# Side-chain swaps in a minibinder against a Chamaesiphon McjB domain protein

A helical phenylalanine, surrounded by other aromatic and aliphatic side chains, marks the binding site on the microcin J25-processing protein McjB C-terminal domain-containing protein from Chamaesiphon. A 74-residue minibinder meets this surface mainly through helices 1 and 3. All structures and outcomes here are computed, with each verdict resting on a predicted interface score and none on an experiment.

Target: MSIALESFVKDLEQFADTFDRLYNRDELKYRSSQRLILDTGIIFRHKVDSPLSGTRGECYKNCFQILSRAFNSNLYYCEGFATHEGLGLIIAHAWLVNDRGEVIDPTWRDPQSFVNPIYFGVVFDWEFVMAAAAKTEVYGVLDNDRATEYEFKRLGLPSNALHPKFHTIQQDSGTT

Starting binder: MLSKDEKRSVLEDFLKFLRGKQAPVLAKRPKARRAFDRFMKEVKDFDIDDVADLLRRINALNHEIADDEDDDDF

Here is the predicted structure of the unmutated complex.
């Protein structure tokens, strides 16, 4: 693991550890989205140019709108945490990946964003994303605790949220 | 179980960590620095027991700093 990746994971764990300590209640499986991503996410480090651009500061909307308009695309919706050279901290972010696991980020397109990029997130089933947006009437799956009654923090992500091309469901029967 | 004072101490330590990580950006970008300073003033009034709101506010600060970084290059 590279020094940059080790630092990214360490900083994400520091954030998660802080919120693990601040919560008074133990009914939550995850006390932060950082903890959820640390447990469930996939790391992507190969980034290619985005053929489409979105509005600065609107990463969740940009990715949603691109996918809602694409016919027969092999692009997949991701949410999690990301950074690149020059950022001082990890940013909650949304992006796309292609069939090769290459990141396509319509929001962060400047040349500096291609220097040592690190994306750590969940690849979502698209129908799950559409249903979540319809239910909450906002863009972004993981940042809607109040509208979802903390469902993902209480229970984790349901298996139908995870895109099966990228996620494998861990089975416990082989570890007894 | 942490007391309210202990939770405030944990939060203050975390905010010091966050400022340390953001220091190079904050040194170069007056808008980002003002956003962080405004947050530090406001955080004393946050309900430390409303942890979901606190997380949401910290994430919003991080997004504001990241977006201002792109806007502050002249």
């Amino acid at each position: 693991m590279s020094i940059a990746l080790e630092s990214f994971v360490k900083d994400l764990e520091q954030f998660a550890d802080t919120f693990d300590r601040l919560y008074n209640r133990d009914e939550l499986k995850y006390r932060s989205s950082q903890r959820l991503i640390l447990d469930t996410g996939i790391i992507f480090r190969h980034k290619v140019d985005s053929p489409l651009s979105g509005t600065r500061g609107e990463c969740y909307k940009n990715c949603f709108q691109i996918l809602s308009r694409a016919f027969n695309s092999n692009l997949y919706y991701c949410e999690g945490f990301a950074t690149h050279e020059g950022l001082g901290l990890i940013i909650a972010h949304a992006w796309l990946v292609n069939d090769r696991g290459e990141v396509i980020d319509p929001t962060w397109r400047d040349p500096q964003s291609f220097v040592n990029p690190i994306y750590f997130g969940v690849v979502f089933d698209w129908e799950f994303v559409m249903a979540a947006a319809a239910k909450t009437e906002v863009y972004g799956v993981l940042d809607n605790d109040r509208a979802t009654e903390y469902e993902f923090k209480r229970l984790g992500l349901p298996s139908n949220a995870l895109h099966p091309k990228f996620h494998t469901i861990q089975q416990d029967s082989g570890t007894t | 179980m942490l007391s309210k004072d202990e939770k405030r101490s944990v939060l203050e330590d975390f905010l010091k960590f966050l400022r340390g990580k953001q220091a190079p950006v904050l040194a170069k970008r007056p808008k980002a620095r003002r956003a962080f300073d405004r947050f530090m003033k406001e955080v004393k009034d946050f309900d430390i027991d409303d942890v979901a709101d606190l997380l949401r506010r910290i994430n919003a600060l991080n997004h504001e700093i990241a977006d201002d970084e792109d806007d502050d290059d002249f």

Each variant is made from and compared with the template, the best design up to that point. Swaps always refer to binder residues.

(1) Asn59→Gln/His63→Asp/Ala66→His is inferior by the score. On helix 3, Gln59 gains packing against target Asp143, but Asp63 loses the histidine's contact with target Ile91 and its hydrogen bond to the backbone of target Ala92. His66 only grazes target Leu87 and Ile91, where alanine sat against the latter. Weaker contact with this strand may be the cost.

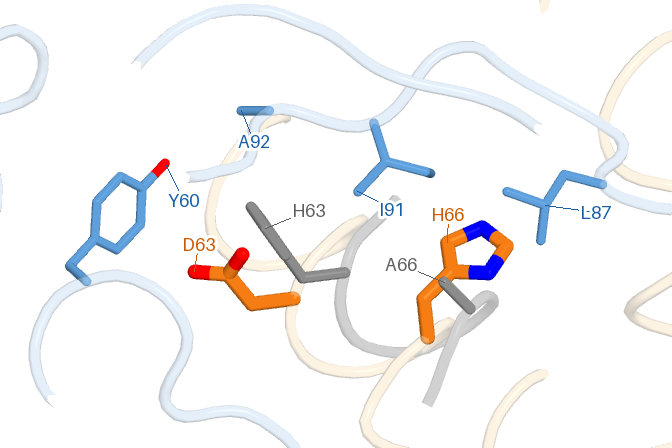
Ala66→His and His63→Asp near target Leu87, Ile91 and Ala92, with old side chains gray, new ones orange and target residues blue. In every panel, a dashed line is a polar contact in that particular model; the discussion ignores those that don't recur across predictions.

(2) With Phe14→Glu/Leu54→Val/Asn59→Gln, the modelled interface deteriorates sharply. Glu14, on helix 1, hydrogen-bonds to target Gln14 and Thr18, but replaces an aromatic ring with a charge beside target Phe15, probably a poor exchange. Val54 still reaches target Phe19, while Gln59 makes little contact. The pose shifts, and the binder loses packing on target Arg21.

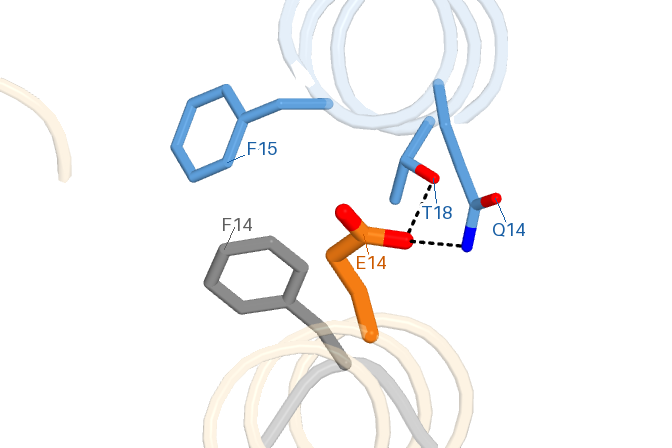
Phe14→Glu with target Gln14, Phe15 and Thr18.

(3) Lys7→Leu/Phe17→Leu is far inferior by the score. Both positions lie on helix 1. Leu7 rests on target Leu22 as the lysine did, whereas Leu17 keeps target Gln14 but loses Asp11. Shorter reach at 17 or the missing charge at 7 could be responsible.

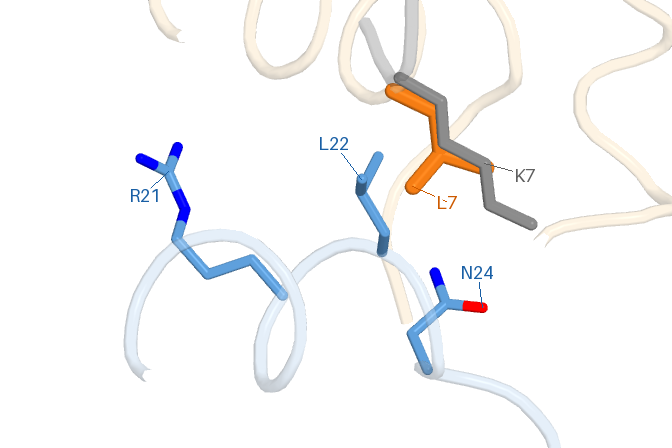
Lys7→Leu beside target Arg21, Leu22 and Asn24.

(4) Phe17→Tyr/Leu18→Ile/Gln22→Met makes the modelled interface deteriorate. The new hydroxyl at 17 hydrogen-bonds to target Asp11, Met22 lies against target Leu89 as glutamine did, and position 18 stays off the interface. Elsewhere, packing on target Arg21 and Ala92 diminishes, and binder Arg56 approaches the like-charged target Arg146. No single swap can be blamed.

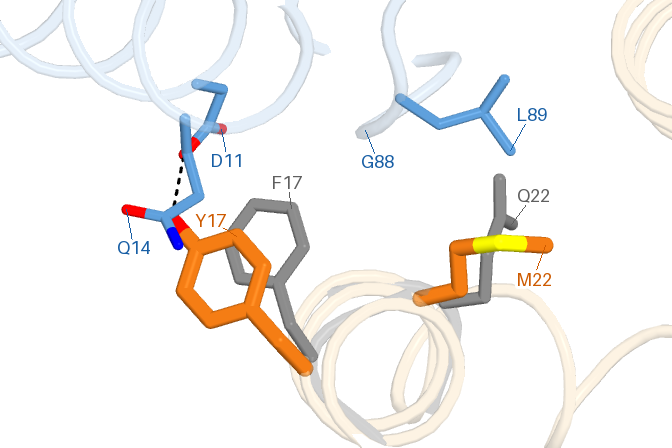
Phe17→Tyr and Gln22→Met with target Asp11, Gln14, Gly88 and Leu89.

(5) The score ranks Phe14→Met/Leu54→Ile as inferior. Met14 keeps target Phe15 and Thr18 and also reaches Phe19, which position 54 continues to touch. However, binder Leu2 leaves target Arg21 and binder Val51 leaves target Leu22. A flexible methionine may seat helix 1 less well than a ring does.

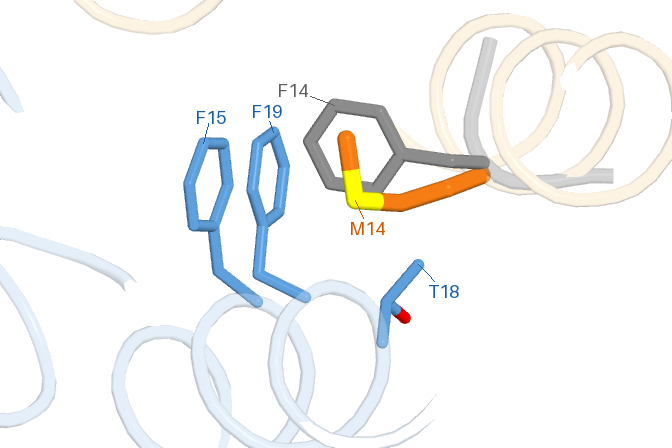
Phe14→Met against target Phe15, Thr18 and Phe19.

(6) With Phe17→Tyr/Leu54→Ile, the modelled interface improves, and this variant becomes the template. Tyr17 hydrogen-bonds to target Asp11 while lying against Gln14, and Ile54 keeps its hold on target Phe19. Binder Asn62 and Ile65 also settle onto target Leu89. A hydroxyl suits the nearby carboxylate, but neither swap is tested alone, and each has already appeared in an inferior combination.

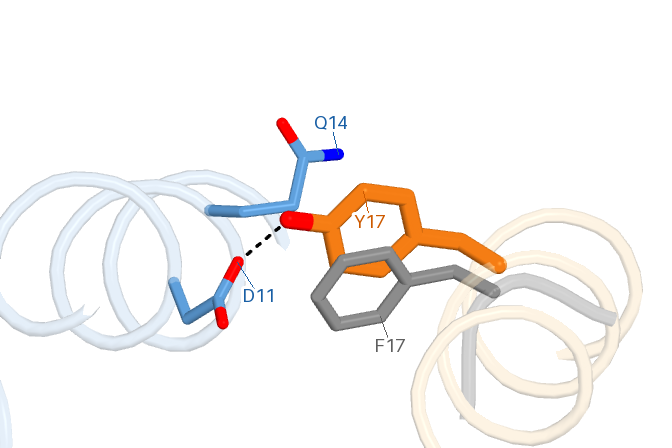
Phe17→Tyr beside target Asp11 and Gln14.

(7) Met1→Val/Asp53→Pro/Arg56→Val is inferior by the score. The shorter N-terminal residue gives up most of its contact with target Asn24. Val56 removes a like-charge approach to target Arg146, and Pro53 packs against that arginine. Proline lacks a backbone NH, however, and may disturb helix 3.

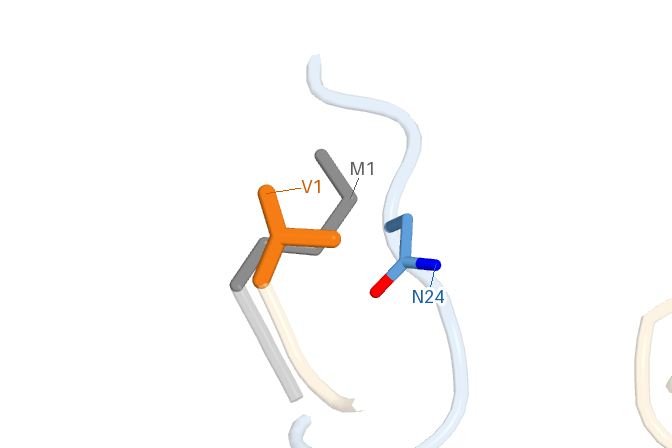
Met1→Val near target Asn24.

(8) The modelled interface deteriorates with Phe14→Tyr/Asn62→Leu/Glu69→Ala. Tyr14 retains target Gln14, Phe15 and Thr18, and Leu62 retains target Leu89. The evident loss is the salt bridge from binder Glu69 to target Arg56, though this does not establish the cause.

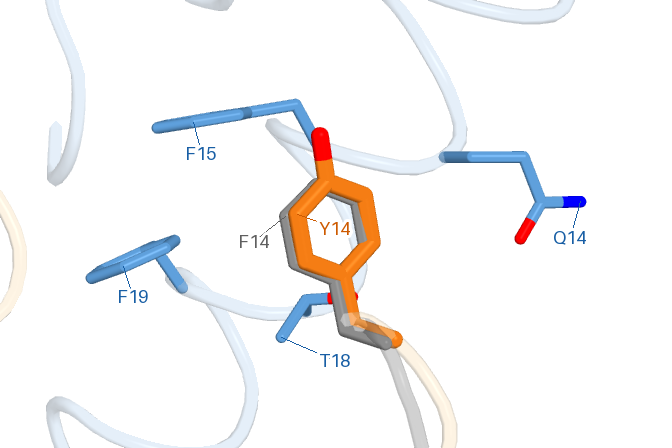
Phe14→Tyr with target Gln14, Phe15, Thr18 and Phe19.

(9) Ala66→His/Phe74→Leu proves markedly inferior by the score. His66 presses against target Leu87 and Ile91, while binder His63 loses its packing on target Ile91 and binder Ile65 leaves target Leu89. Terminal position 74 has no lasting contact in either form. Together with variant 1, this suggests that histidine is too bulky at 66.

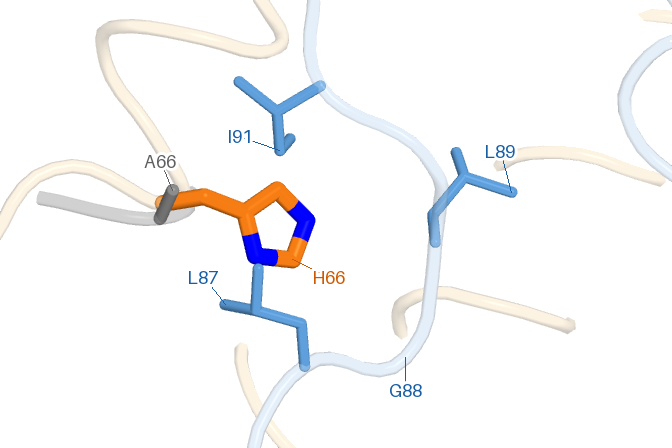
Ala66→His beside target Leu87, Gly88, Leu89 and Ile91.

(10) Phe14→Tyr/Asn59→Gln/His63→Asp is superior by the score, and all three swaps are carried forward. Tyr14 preserves the ring's contacts. The longer Gln59 packs against target Ala92 and hydrogen-bonds to target Asp143, perhaps compensating for Asp63, which gives up the bond to the target backbone. Variant 1 shares the swaps at 59 and 63, so those alone do not guarantee a gain.

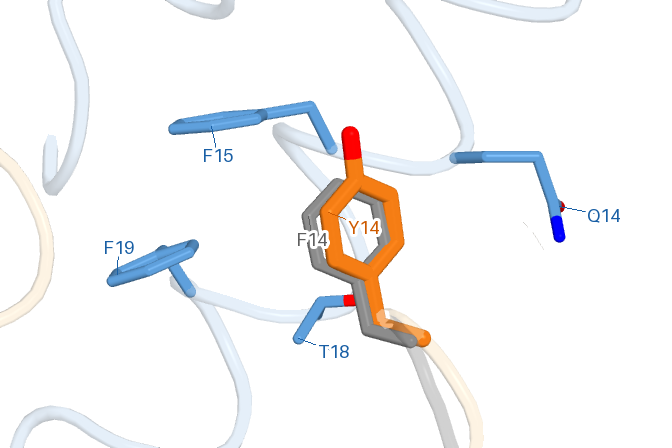
Phe14→Tyr near target Gln14, Phe15, Thr18 and Phe19.

(11) Val51→Ala/Glu69→Ala leaves the modelled interface essentially unchanged, and the template stays. Despite its size, Ala51 still touches target Phe19, Leu22 and Tyr23. The salt bridge to target Arg56 disappears, as does the bond from binder Gln59 to target Asp143. Neither seems essential here, which weakens the salt-bridge explanation for variant 8.

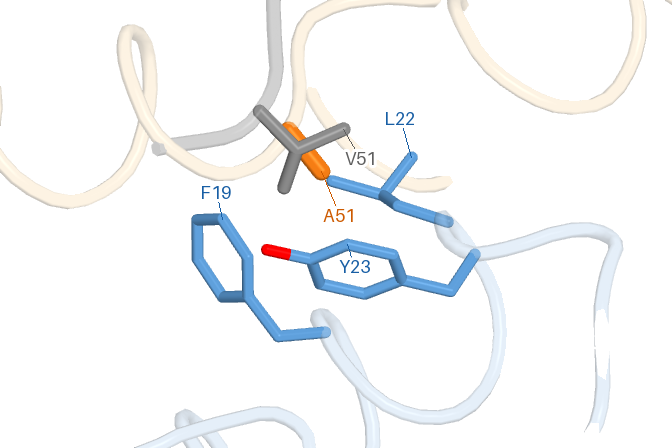
Val51→Ala facing target Phe19, Leu22 and Tyr23.

(12) Under Tyr17→Met/Lys21→Tyr, the modelled interface deteriorates severely. In the template, Tyr17 hydrogen-bonds to target Asp11, while Lys21, further along helix 1, forms a salt bridge with that aspartate and hydrogen-bonds to target Ser7. The variant cannot be placed reliably, so its contacts are unknown. Removing both the hydroxyl and the positive charge plausibly unmoors this end of the helix.

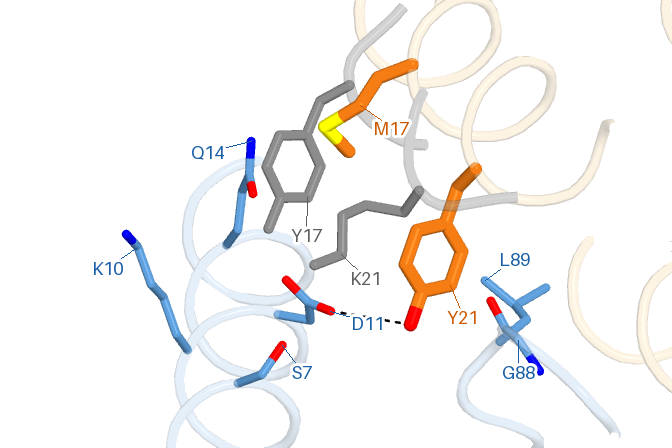
Lys21→Tyr and Tyr17→Met with target Ser7, Lys10, Asp11 and Gln14.

(13) For Leu55→Ala/Phe74→Leu, the modelled interface improves, giving a new template. Ala55 keeps target Phe19 but releases Phe15, which binder Ile58 now contacts, and binder Met1 gains target Arg25. A smaller residue may let helix 3 fit the aromatic patch better. Position 74 remains clear of the target, although its contribution cannot be excluded.

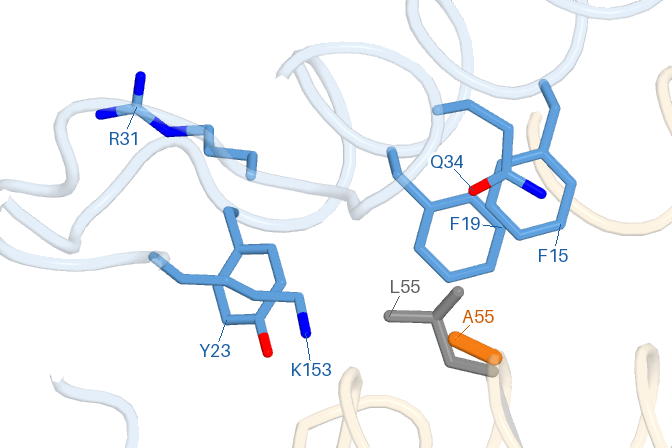
Leu55→Ala near target Phe15, Phe19, Tyr23 and Gln34.

(14) Lys7→Gln/Lys21→Leu/Arg56→Asn is greatly inferior by the score. Gln7 stays on target Leu22 and ends a like-charge approach to target Arg25, while Asn56 gains hydrogen bonds to target Asp145 and Lys153. Leu21 still touches target Asp11 but can neither pair with its charge nor bond to target Ser7. That loss is a likely cause, consistent with variant 12.

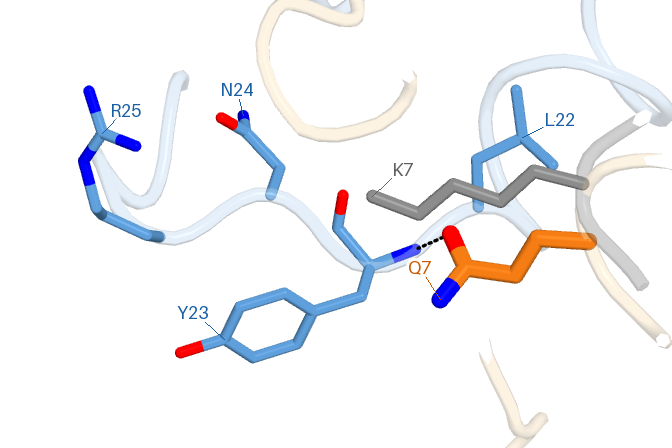
Lys7→Gln beside target Leu22, Tyr23, Asn24 and Arg25.

(15) Lys7→Glu/Asp67→Leu causes the modelled interface to deteriorate steeply. Glu7 keeps target Leu22 but forms no salt bridge with the nearby target Arg25, and Leu67, on helix 3, contacts target Gly57. The pose shifts, costing binder Lys21 its packing on target Asp11 and binder Gln59 its bond to target Asp143. The local contacts do not explain the shift.

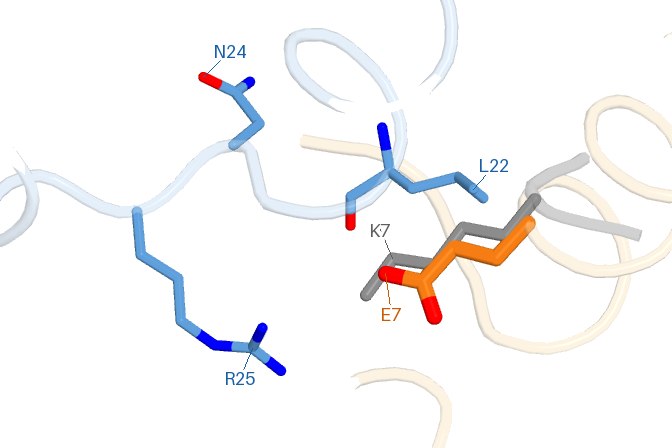
Lys7→Glu near target Leu22, Asn24 and Arg25.

The best design overall is variant 13, carrying Phe14→Tyr/Phe17→Tyr/Leu54→Ile/Leu55→Ala/Asn59→Gln/His63→Asp/Phe74→Leu. It is far superior to the start by the score, and its interface is predicted with confidence.

Final binder: MLSKDEKRSVLEDYLKYLRGKQAPVLAKRPKARRAFDRFMKEVKDFDIDDVADIARRIQALNDEIADDEDDDDL

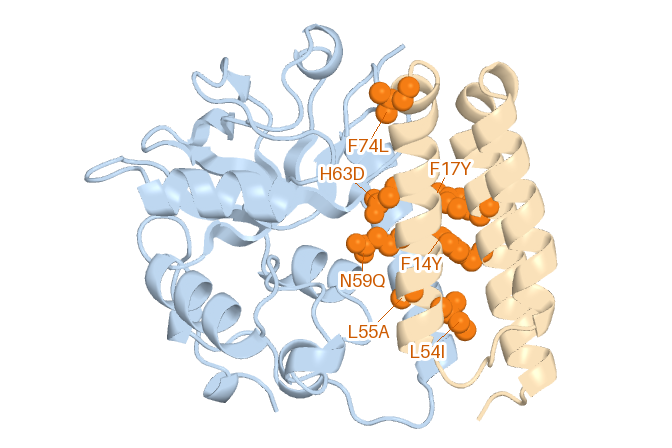
The final complex, with the target pale blue, the binder pale orange and side chains that differ from the start as orange spheres.

The predictions favor nonpolar residues at binder positions 51, 54, 55 and 58 around target Phe19, with alanine sufficient at 51 and 55. They favor an aromatic ring at 14 against target Phe15 and Thr18, and Tyr17 and Lys21 as polar partners for target Asp11. On helix 3, the best design also places Gln59 by target Asp143, Asn62 and Ile65 on target Leu89, and a small Ala66 on target Ile91.

Swaps to avoid, though seen only in combinations, include glutamate or methionine at 14, proline at 53, histidine at 66 and loss of Lys21. Lys7 also seems worth keeping: despite its proximity to target Arg25, every variant replacing it is predicted to be far inferior.